A nanobody against a FimD/PapC N-terminal domain

A serine in one of the target's helices sits at the centre of this site, where the nanobody's CDR2 loop gathers around it in a cluster of hydrogen bonds. The target is a FimD/PapC N-terminal domain-containing protein from Providencia hangzhouensis. The structures and outcomes here are all model predictions, so experiments might show something different.

The target sequence is: MVGNNVTPGKYFLNLNVGDGFIRNVSIEFKQSNDKKVIACFTKEIVSLIPFNKDTQEKINLSKINDNECIHIDKYINNFSYNVDLSKLTLTLSIPQIYLNSIRLTLASENDWDDCISVL

The starting nanobody is: QVQLQESGGGLVQAGSSLRLACAATGSISLFLKIGWYRQAPGKQRGMVAIITGNWLKEYADSVKGRFTISRDNAKNTVYLQMNSLKPEDTATYYCHAYDQVIERGEEEDLNYWGQGTQVTVSS

Predicted complex (target, then binder):
Amino acid sequence: MVGNNVTPGKYFLNLNVGDGFIRNVSIEFKQSNDKKVIACFTKEIVSLIPFNKDTQEKINLSKINDNECIHIDKYINNFSYNVDLSKLTLTLSIPQIYLNSIRLTLASENDWDDCISVL
Amino acid sequence: QVQLQESGGGLVQAGSSLRLACAATGSISLFLKIGWYRQAPGKQRGMVAIITGNWLKEYADSVKGRFTISRDNAKNTVYLQMNSLKPEDTATYYCHAYDQVIERGEEEDLNYWGQGTQVTVSS
């Protein structure tokens, strides 16, 4: 469970999508007007998420400014994230229907896009 | 250390195609940004095409629709497919890789450049 104990500021966290480690990222947490602290997902960070083609087109990162915080929940349903500062992890929960299925199923024969990875 | 090696340049006629490749050697890692810049004589080096993260591709307006950047992560290689070449595309093309790492508690920007490959397009 993510508590409200994250102090606003810049953090270096290991980014995970579900059980899959992506890389270490620098990410800012900002105070919201409703007294929450929220993560600022920049387009650089969002581009690391293995979204499928349809989701990539929906977000359309090329139209977003470099410093803009992206509200991922505007584009996909059931998005959440969890910060564990004791482990320095940021874990994103994203339904599989938005993700590139090649990474999460057997190396697929037919349904792959230009982002090819055989695992 | 990381080294970038470009290949695929040459002299071609207008309307032709070329494919540039940039292979990373040395320490193997995924770069946060990797792509192509070009510099014609008397001009500043300018962005041509960049991949950020896994899927964000950006192109200079002058090459949109003609050039395609792609990445082969298994080979640590980035390609630039250049179609419908024009004399204005004549330049030295440089591979550039950028990463951001944490060293001694501080963020450090790493920039790597290749030596460049010449593309000359005759009319």

Residues are numbered sequentially along each chain, without antibody conventions. That serine is the target's Ser47, and the binder's Thr52, Asn54 and Trp55 all hydrogen bond with it. On the same target helix, Glu44 pairs with Lys33 of CDR1, and Lys43 with Glu58 of CDR2. CDR3 reaches the target's strands, where Asp99 and Gln100 meet Arg23, while Ile102 and Glu107 lie against Phe12. Each step is compared with the parent sequence, meaning the best design up to that point.

If Lys33Thr is engineered into CDR1, the target is predicted to find the binder a far looser partner. Lys33 lies along the target's Glu44 and forms a salt bridge with it. Threonine is short and uncharged, so it probably cannot do either job well, although the variant has no reliable pose to inspect. The parent keeps its lysine.

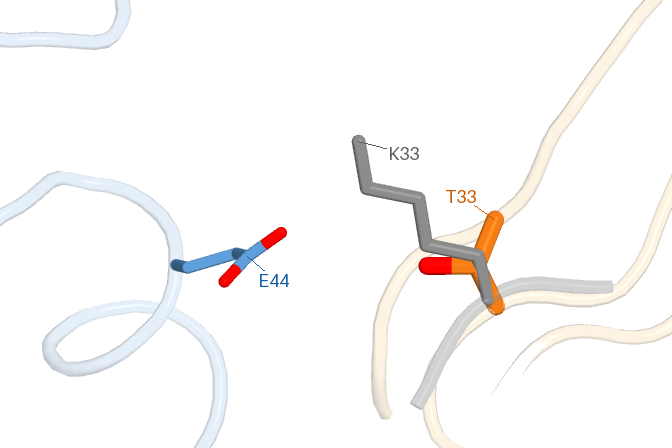
Lys33Thr is laid onto the parent's pose beside target Glu44, with the old side chain gray, the new one orange and the target's residues blue. Dashes in these pictures mark polar contacts in a single prediction; some don't hold up in repeat predictions, and the text doesn't count them.

The complex formed with a binder bearing Leu30Ser in CDR1 and Glu107Ile in CDR3 is computed to be tighter. Position 30 only grazes the target's Arg23, before and after. Ile107 gives up the glutamate's salt bridge to target Lys10 but stays against Phe12, a natural partner for a hydrocarbon side chain. Elsewhere, binder Leu32 gains contact with Leu48, and Lys33 stops lying along Glu44 while keeping its salt bridge. The credit cannot be divided between the swaps, and both enter the parent sequence.

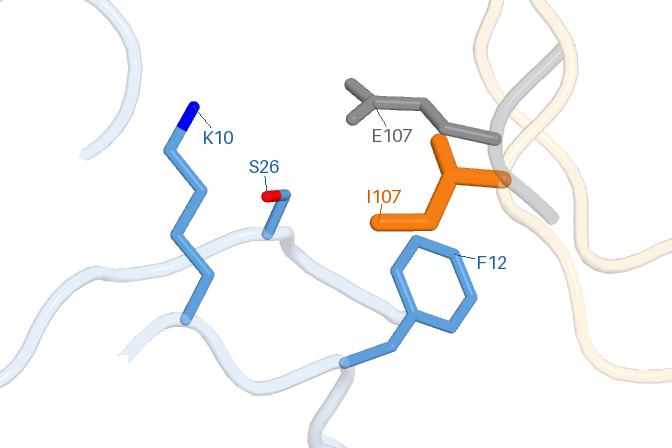
Glu107Ile is shown with target Lys10, Phe12 and Ser26.

Following Ser30Gly, the target is expected to be bound about as well as by the parent. Where the serine brushes target Arg23, glycine makes a backbone hydrogen bond to it, and binder Leu56 picks up contact with Ser47. The side chain at this CDR1 position seems to contribute little, and serine stays.

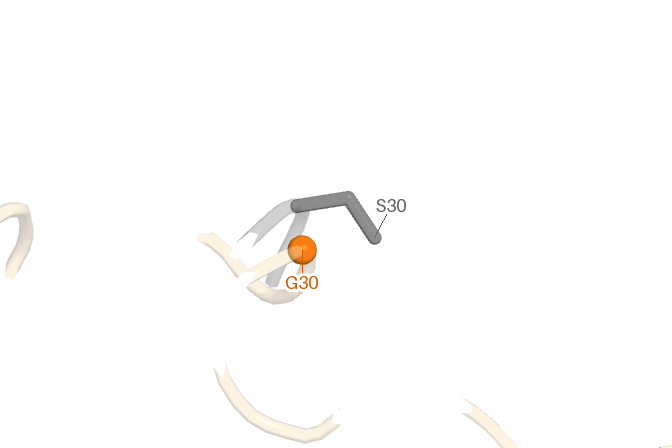
Ser30Gly is shown in close-up, with no target residue near enough to draw.

If CDR2 is edited by Leu56Asn, the binder is predicted to bind much less strongly. Leu56 rests against the target's Lys43 and Leu61, and with asparagine the complex has no trustworthy arrangement. The two side chains are similar in size, so the likely trouble is a polar amide where a nonpolar tip is needed. The swap is dropped.

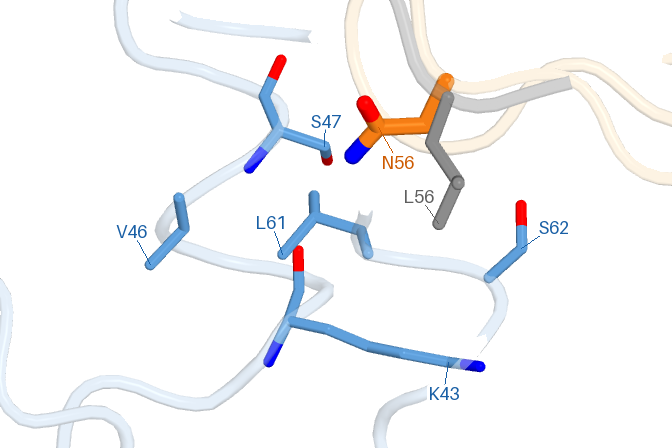
Leu56Asn is laid onto the parent's pose among target Lys43, Val46, Ser47, Leu61 and Ser62.

With Asn54Leu, also in CDR2, the modelled binder grips the target better. Asn54 makes a backbone-to-backbone hydrogen bond with target Ser47 and touches Leu48. Leucine keeps both and extends to Pro50 and Trp112, while the pose shifts and binder Leu56 settles against Ser47. A main-chain bond leaves the side chain free to change, and these nonpolar neighbours presumably suit leucine better than an amide. Leu54 joins the parent sequence.

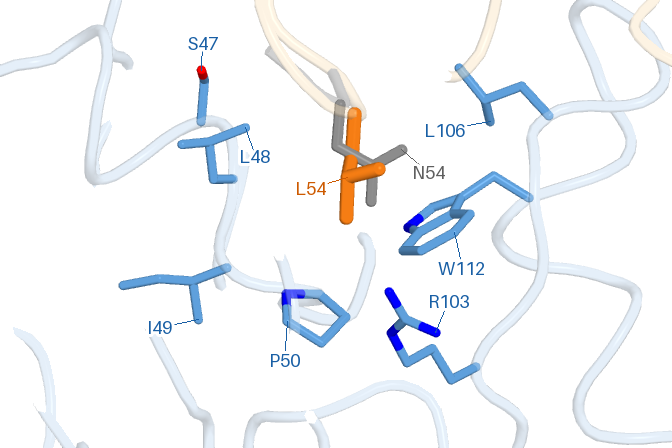
Asn54Leu is shown with target Ser47, Leu48, Pro50 and Trp112.

Put Leu56Ile into this binder, and the target is expected to find it a much looser partner. Isoleucine still touches the target's Lys43 and Ser47 but no longer reaches Leu61. The rest of CDR2 feels it too, as Thr52 loses its hydrogen bond to Ser47 and Leu54 leaves Trp112. Being hydrophobic is evidently not enough here, and branching close to the backbone probably gives the wrong shape. Leucine stays.

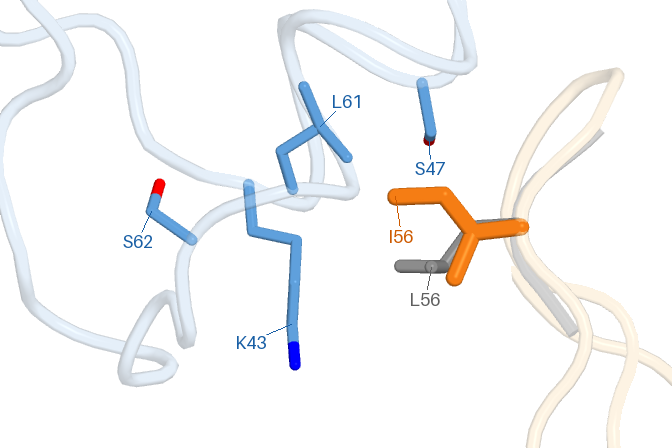
Leu56Ile is shown with target Lys43, Ser47, Leu61 and Ser62.

With both Thr52Asn and Leu54Arg in CDR2, the complex is likely far looser than the parent's. Asn52 keeps the backbone hydrogen bond to target Ser47 but loses threonine's contact with Glu44. Arg54 holds on to Ser47, Leu48 and Pro50, adds a hydrogen bond to the Leu48 backbone and a salt bridge to target Glu109, and misses Trp112. The new polar contacts may not repay the cost of placing a charge against a nonpolar patch, but either swap could be responsible. Neither is kept.

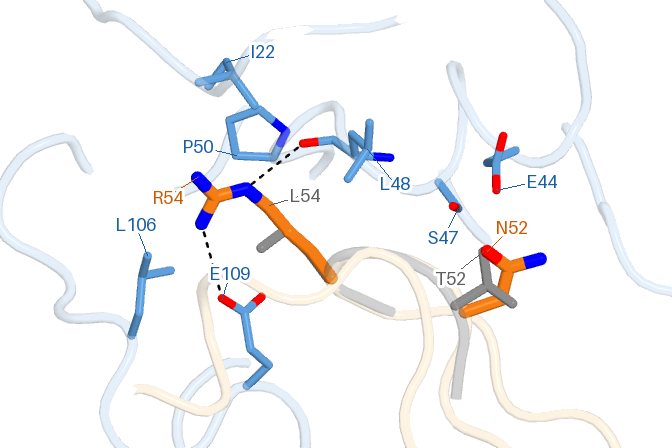
Thr52Asn and Leu54Arg are shown with target Glu44, Ser47, Leu48, Pro50 and Glu109.

Following Leu32Met in CDR1 and Ile107Glu in CDR3, predicted binding is about level with the parent. Methionine covers the same target residues as leucine, namely Arg23, Glu44 and Leu48. Glu107 stays on Phe12, recovers its salt bridge to Lys10 and hydrogen bonds to Ser26, while the pose shifts and binder Leu54 leaves Trp112. Unless the swaps offset each other, isoleucine at 107 has little advantage over glutamate in this background. The parent is unchanged.

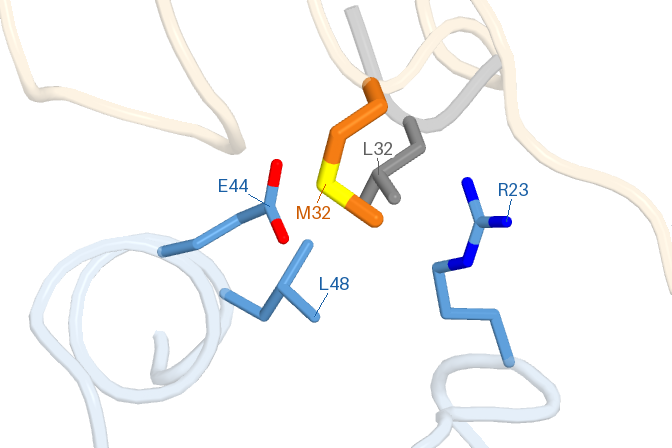
Leu32Met is shown with target Arg23, Glu44 and Leu48.

Edited by Lys33Tyr and Thr52Ser, the binder is expected to bind far less strongly. Tyrosine lies against the target's Glu44 but cannot replace the salt bridge. Serine keeps the hydrogen bond to Ser47 but, lacking threonine's methyl group, loses contact with Glu44. The pose moves, and binder Leu54 comes off Trp112. Losing the charge at 33 fits the earlier threonine result, though Ser52 may share the blame. Both swaps are discarded.

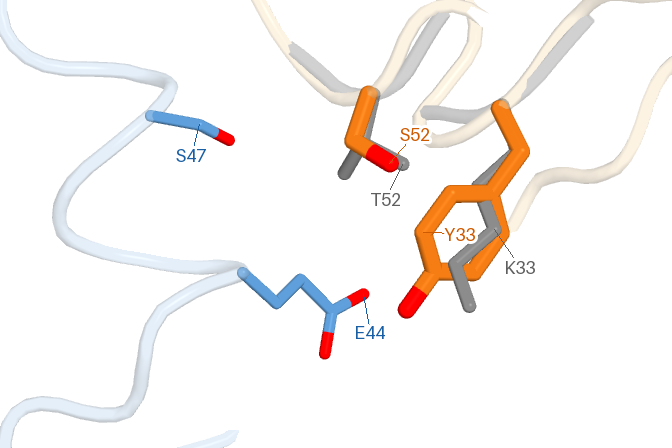
Lys33Tyr and Thr52Ser are shown with target Glu44 and Ser47.

With Val101Met in CDR3, the computed grip is about the same. Both side chains merely skim the target's Phe12, so the extra length finds no apparent use. The neighbouring Gln100 loses its backbone hydrogen bond to target Arg23 without evident cost. Valine remains.

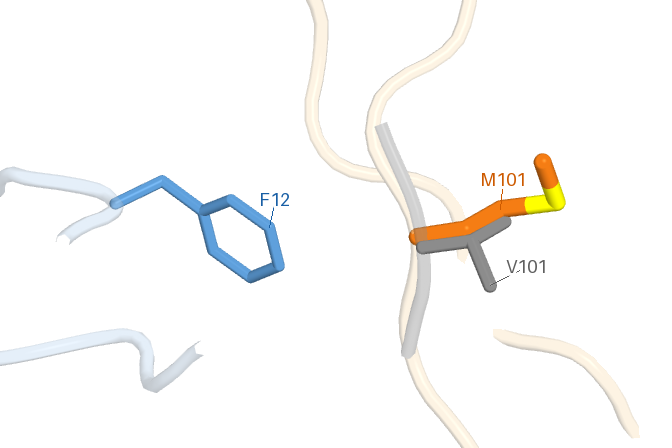
Val101Met is shown beside target Phe12.

If Trp55Glu in CDR2 and Asp99Ile in CDR3 are introduced together, the target is predicted to find a far looser partner. In the parent, Trp55 lies among the target's Val46, Ser47, Gln56 and Leu61 and hydrogen bonds to the backbone of Ser47 and Ile49, while Asp99 pairs with Arg23. The variant cannot be placed with any confidence. One swap replaces a broad ring with a charge and the other removes a salt bridge, so either could do harm, and neither is retained.

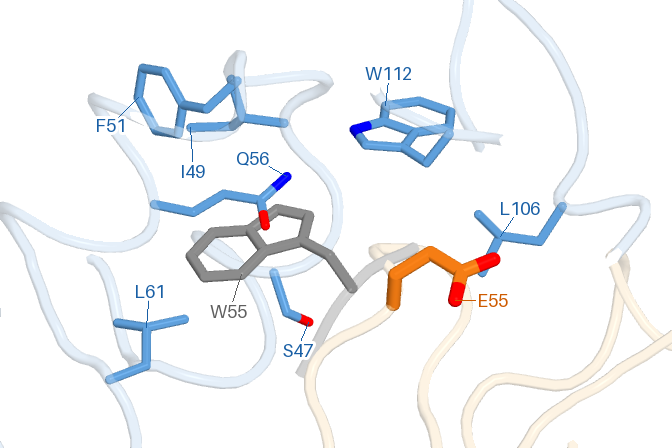
Trp55Glu is laid onto the parent's pose among target Ser47, Ile49, Phe51, Gln56 and Leu61.

The complex with a binder bearing Ile107Val is likely no different in strength from the parent's. The smaller CDR3 side chain still reaches target Phe12. The pose shifts and binder Leu54 parts from Trp112, which suggests that this particular contact is dispensable. Isoleucine stays.

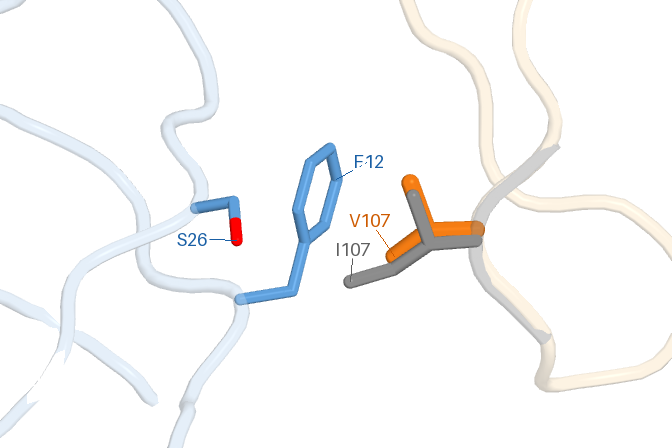
Ile107Val is shown with target Phe12 and Ser26.

Following Ser29Thr in CDR1, the target should, by prediction, be held about as well as before. Neither residue makes a lasting contact with it, so the added methyl has little to act on. Binder Leu54 again slips off target Trp112 at no clear cost, and the parent keeps Ser29.

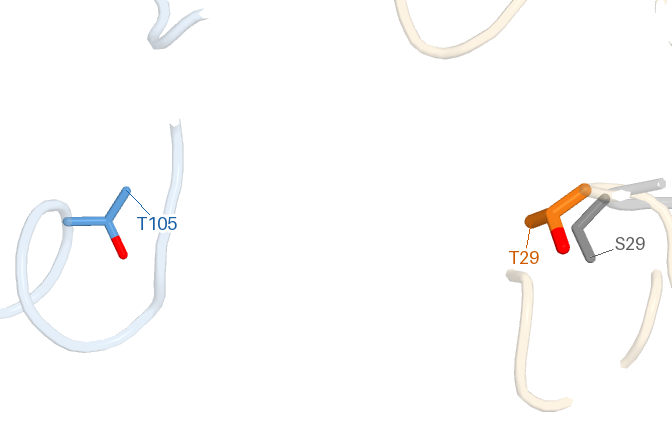
Ser29Thr is shown near target Thr105.

If the binder is edited by Lys57Ile, it is expected to bind about as strongly. Position 57 lies between two contacting CDR2 residues, yet neither lysine nor isoleucine engages the target consistently. The pose moves and the contact between binder Leu54 and target Trp112 lapses. The positive charge appears unnecessary, but with nothing gained, lysine stays.

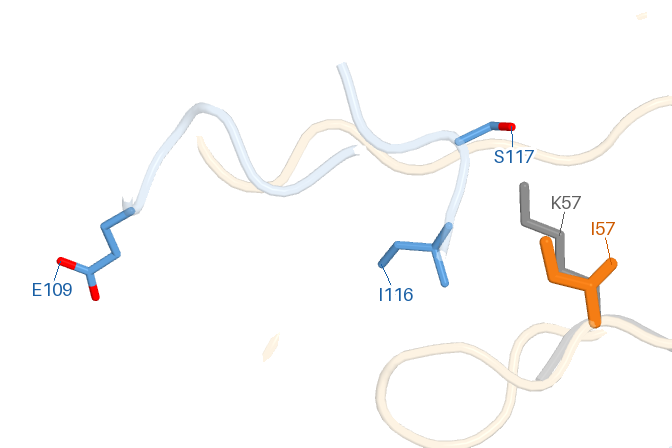
Lys57Ile is shown with target Glu109, Ile116 and Ser117.

With Lys57Glu and Ile107Thr, the binder has a weaker predicted grip. Position 57 still has no stable partner, and Thr107 still touches target Phe12, although the pose shifts. These contacts do not explain the decline. The new negative charge or the more polar group against the ring could contribute, and both swaps are left behind.

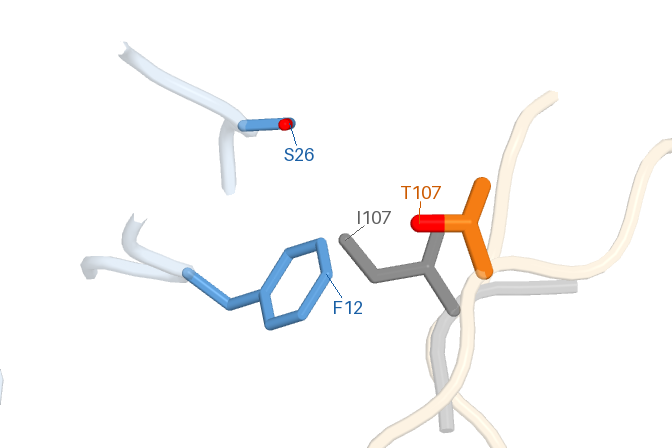
Ile107Thr is shown with target Phe12 and Ser26.

Engineer Trp55Ser into the binder, and the target is predicted to find it a much looser partner. No dependable pose emerges. Serine is too small to cover the surface from target Val46 to Leu61, and is unlikely to reproduce the tryptophan's hydrogen bonds to the target backbone. Made alone, this swap shows that losing Trp55 is enough to undo the modelled interface, so the tryptophan stays.

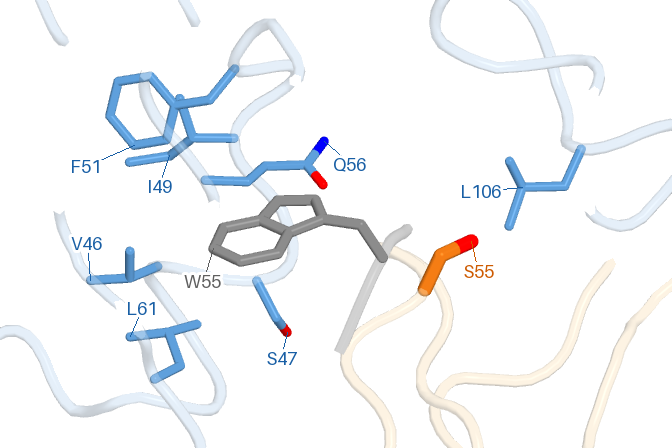
Trp55Ser is laid onto the parent's pose among target Val46, Ser47, Ile49, Gln56 and Leu61.

The complex carrying Leu56Ile and Asp99Ser is computed to be far looser. Ile56 again falls short of target Leu61, Ser99 only brushes Arg23 where aspartate forms a salt bridge, and binder Leu32 loses Leu48. Since Leu56Ile is very damaging by itself, the value of Asp99 remains unsettled. The parent takes neither swap.

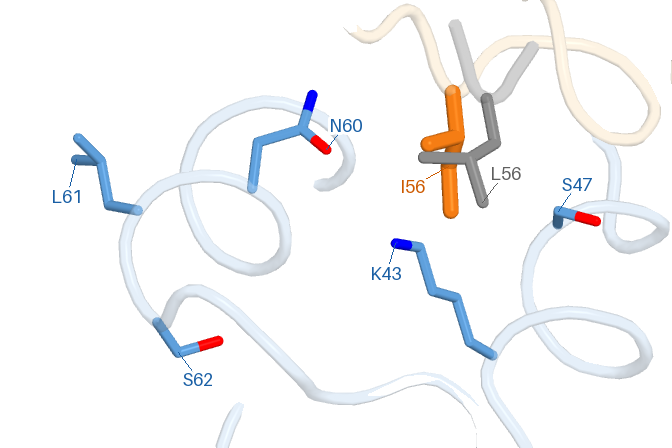
Leu56Ile is shown with target Lys43, Ser47, Asn60, Leu61 and Ser62.

Following Ile102Leu in CDR3, the target is predicted to be bound better than by the parent. Both isomers rest against target Phe12, so the contacts alone do not explain the gain. Leucine branches farther from the backbone and may fit the ring more comfortably. The swap is carried forward.

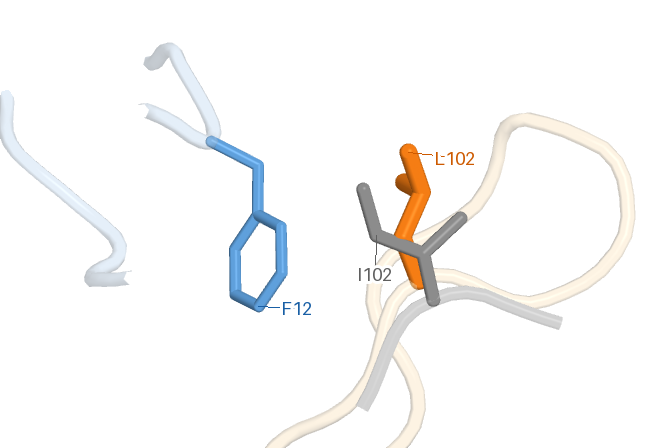
Ile102Leu is shown beside target Phe12.

The best design overall combines Leu30Ser, Asn54Leu, Ile102Leu and Glu107Ile. It has a confidently modelled interface and is predicted to bind far better than the starting nanobody.

Its sequence is: QVQLQESGGGLVQAGSSLRLACAATGSISSFLKIGWYRQAPGKQRGMVAIITGLWLKEYADSVKGRFTISRDNAKNTVYLQMNSLKPEDTATYYCHAYDQVLERGEIEDLNYWGQGTQVTVSS

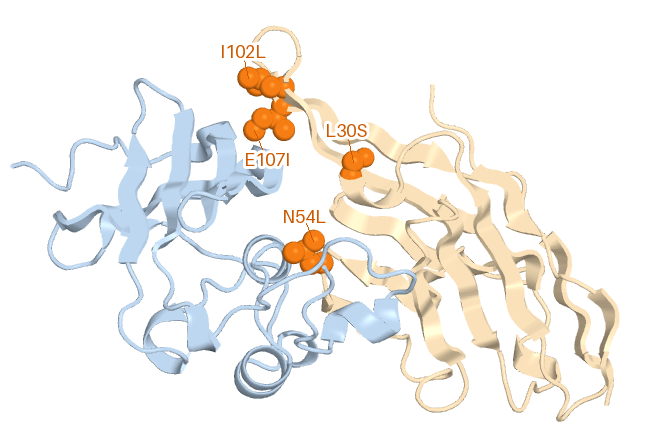
The whole final complex is shown with the target pale blue, the binder pale orange and the side chains that differ from the start as orange spheres.

What the predictions favor, above all, is a CDR2 closely fitted to the target's Ser47 helix and nearby Leu61. The binder needs the large ring of Trp55 and the particular shape of Leu56, where neither a polar residue nor isoleucine will do. Position 54 does best with leucine, keeping its backbone bond to Ser47 while covering Leu48 and Pro50; reaching Trp112 seems optional. Target Glu44 appears to want the positive charge of Lys33. Thr52 and Asp99 are sensible to retain for their contacts with Glu44, Ser47 and Arg23, though neither is changed alone. Glu58 is untested, pairing with target Lys43 while lying close to the like charge of Asp66.

On the strand side, the predictions favor leucine at binder position 102 against target Phe12, with isoleucine or valine serving about equally at 107. Positions 29, 30, 57 and 101 accept the single swaps tried, although Glu57 together with Thr107 is unfavorable. The things to avoid are shrinking Trp55, reshaping Leu56, removing the charge at 33, and assuming that an extra salt bridge will make up for lost nonpolar fit.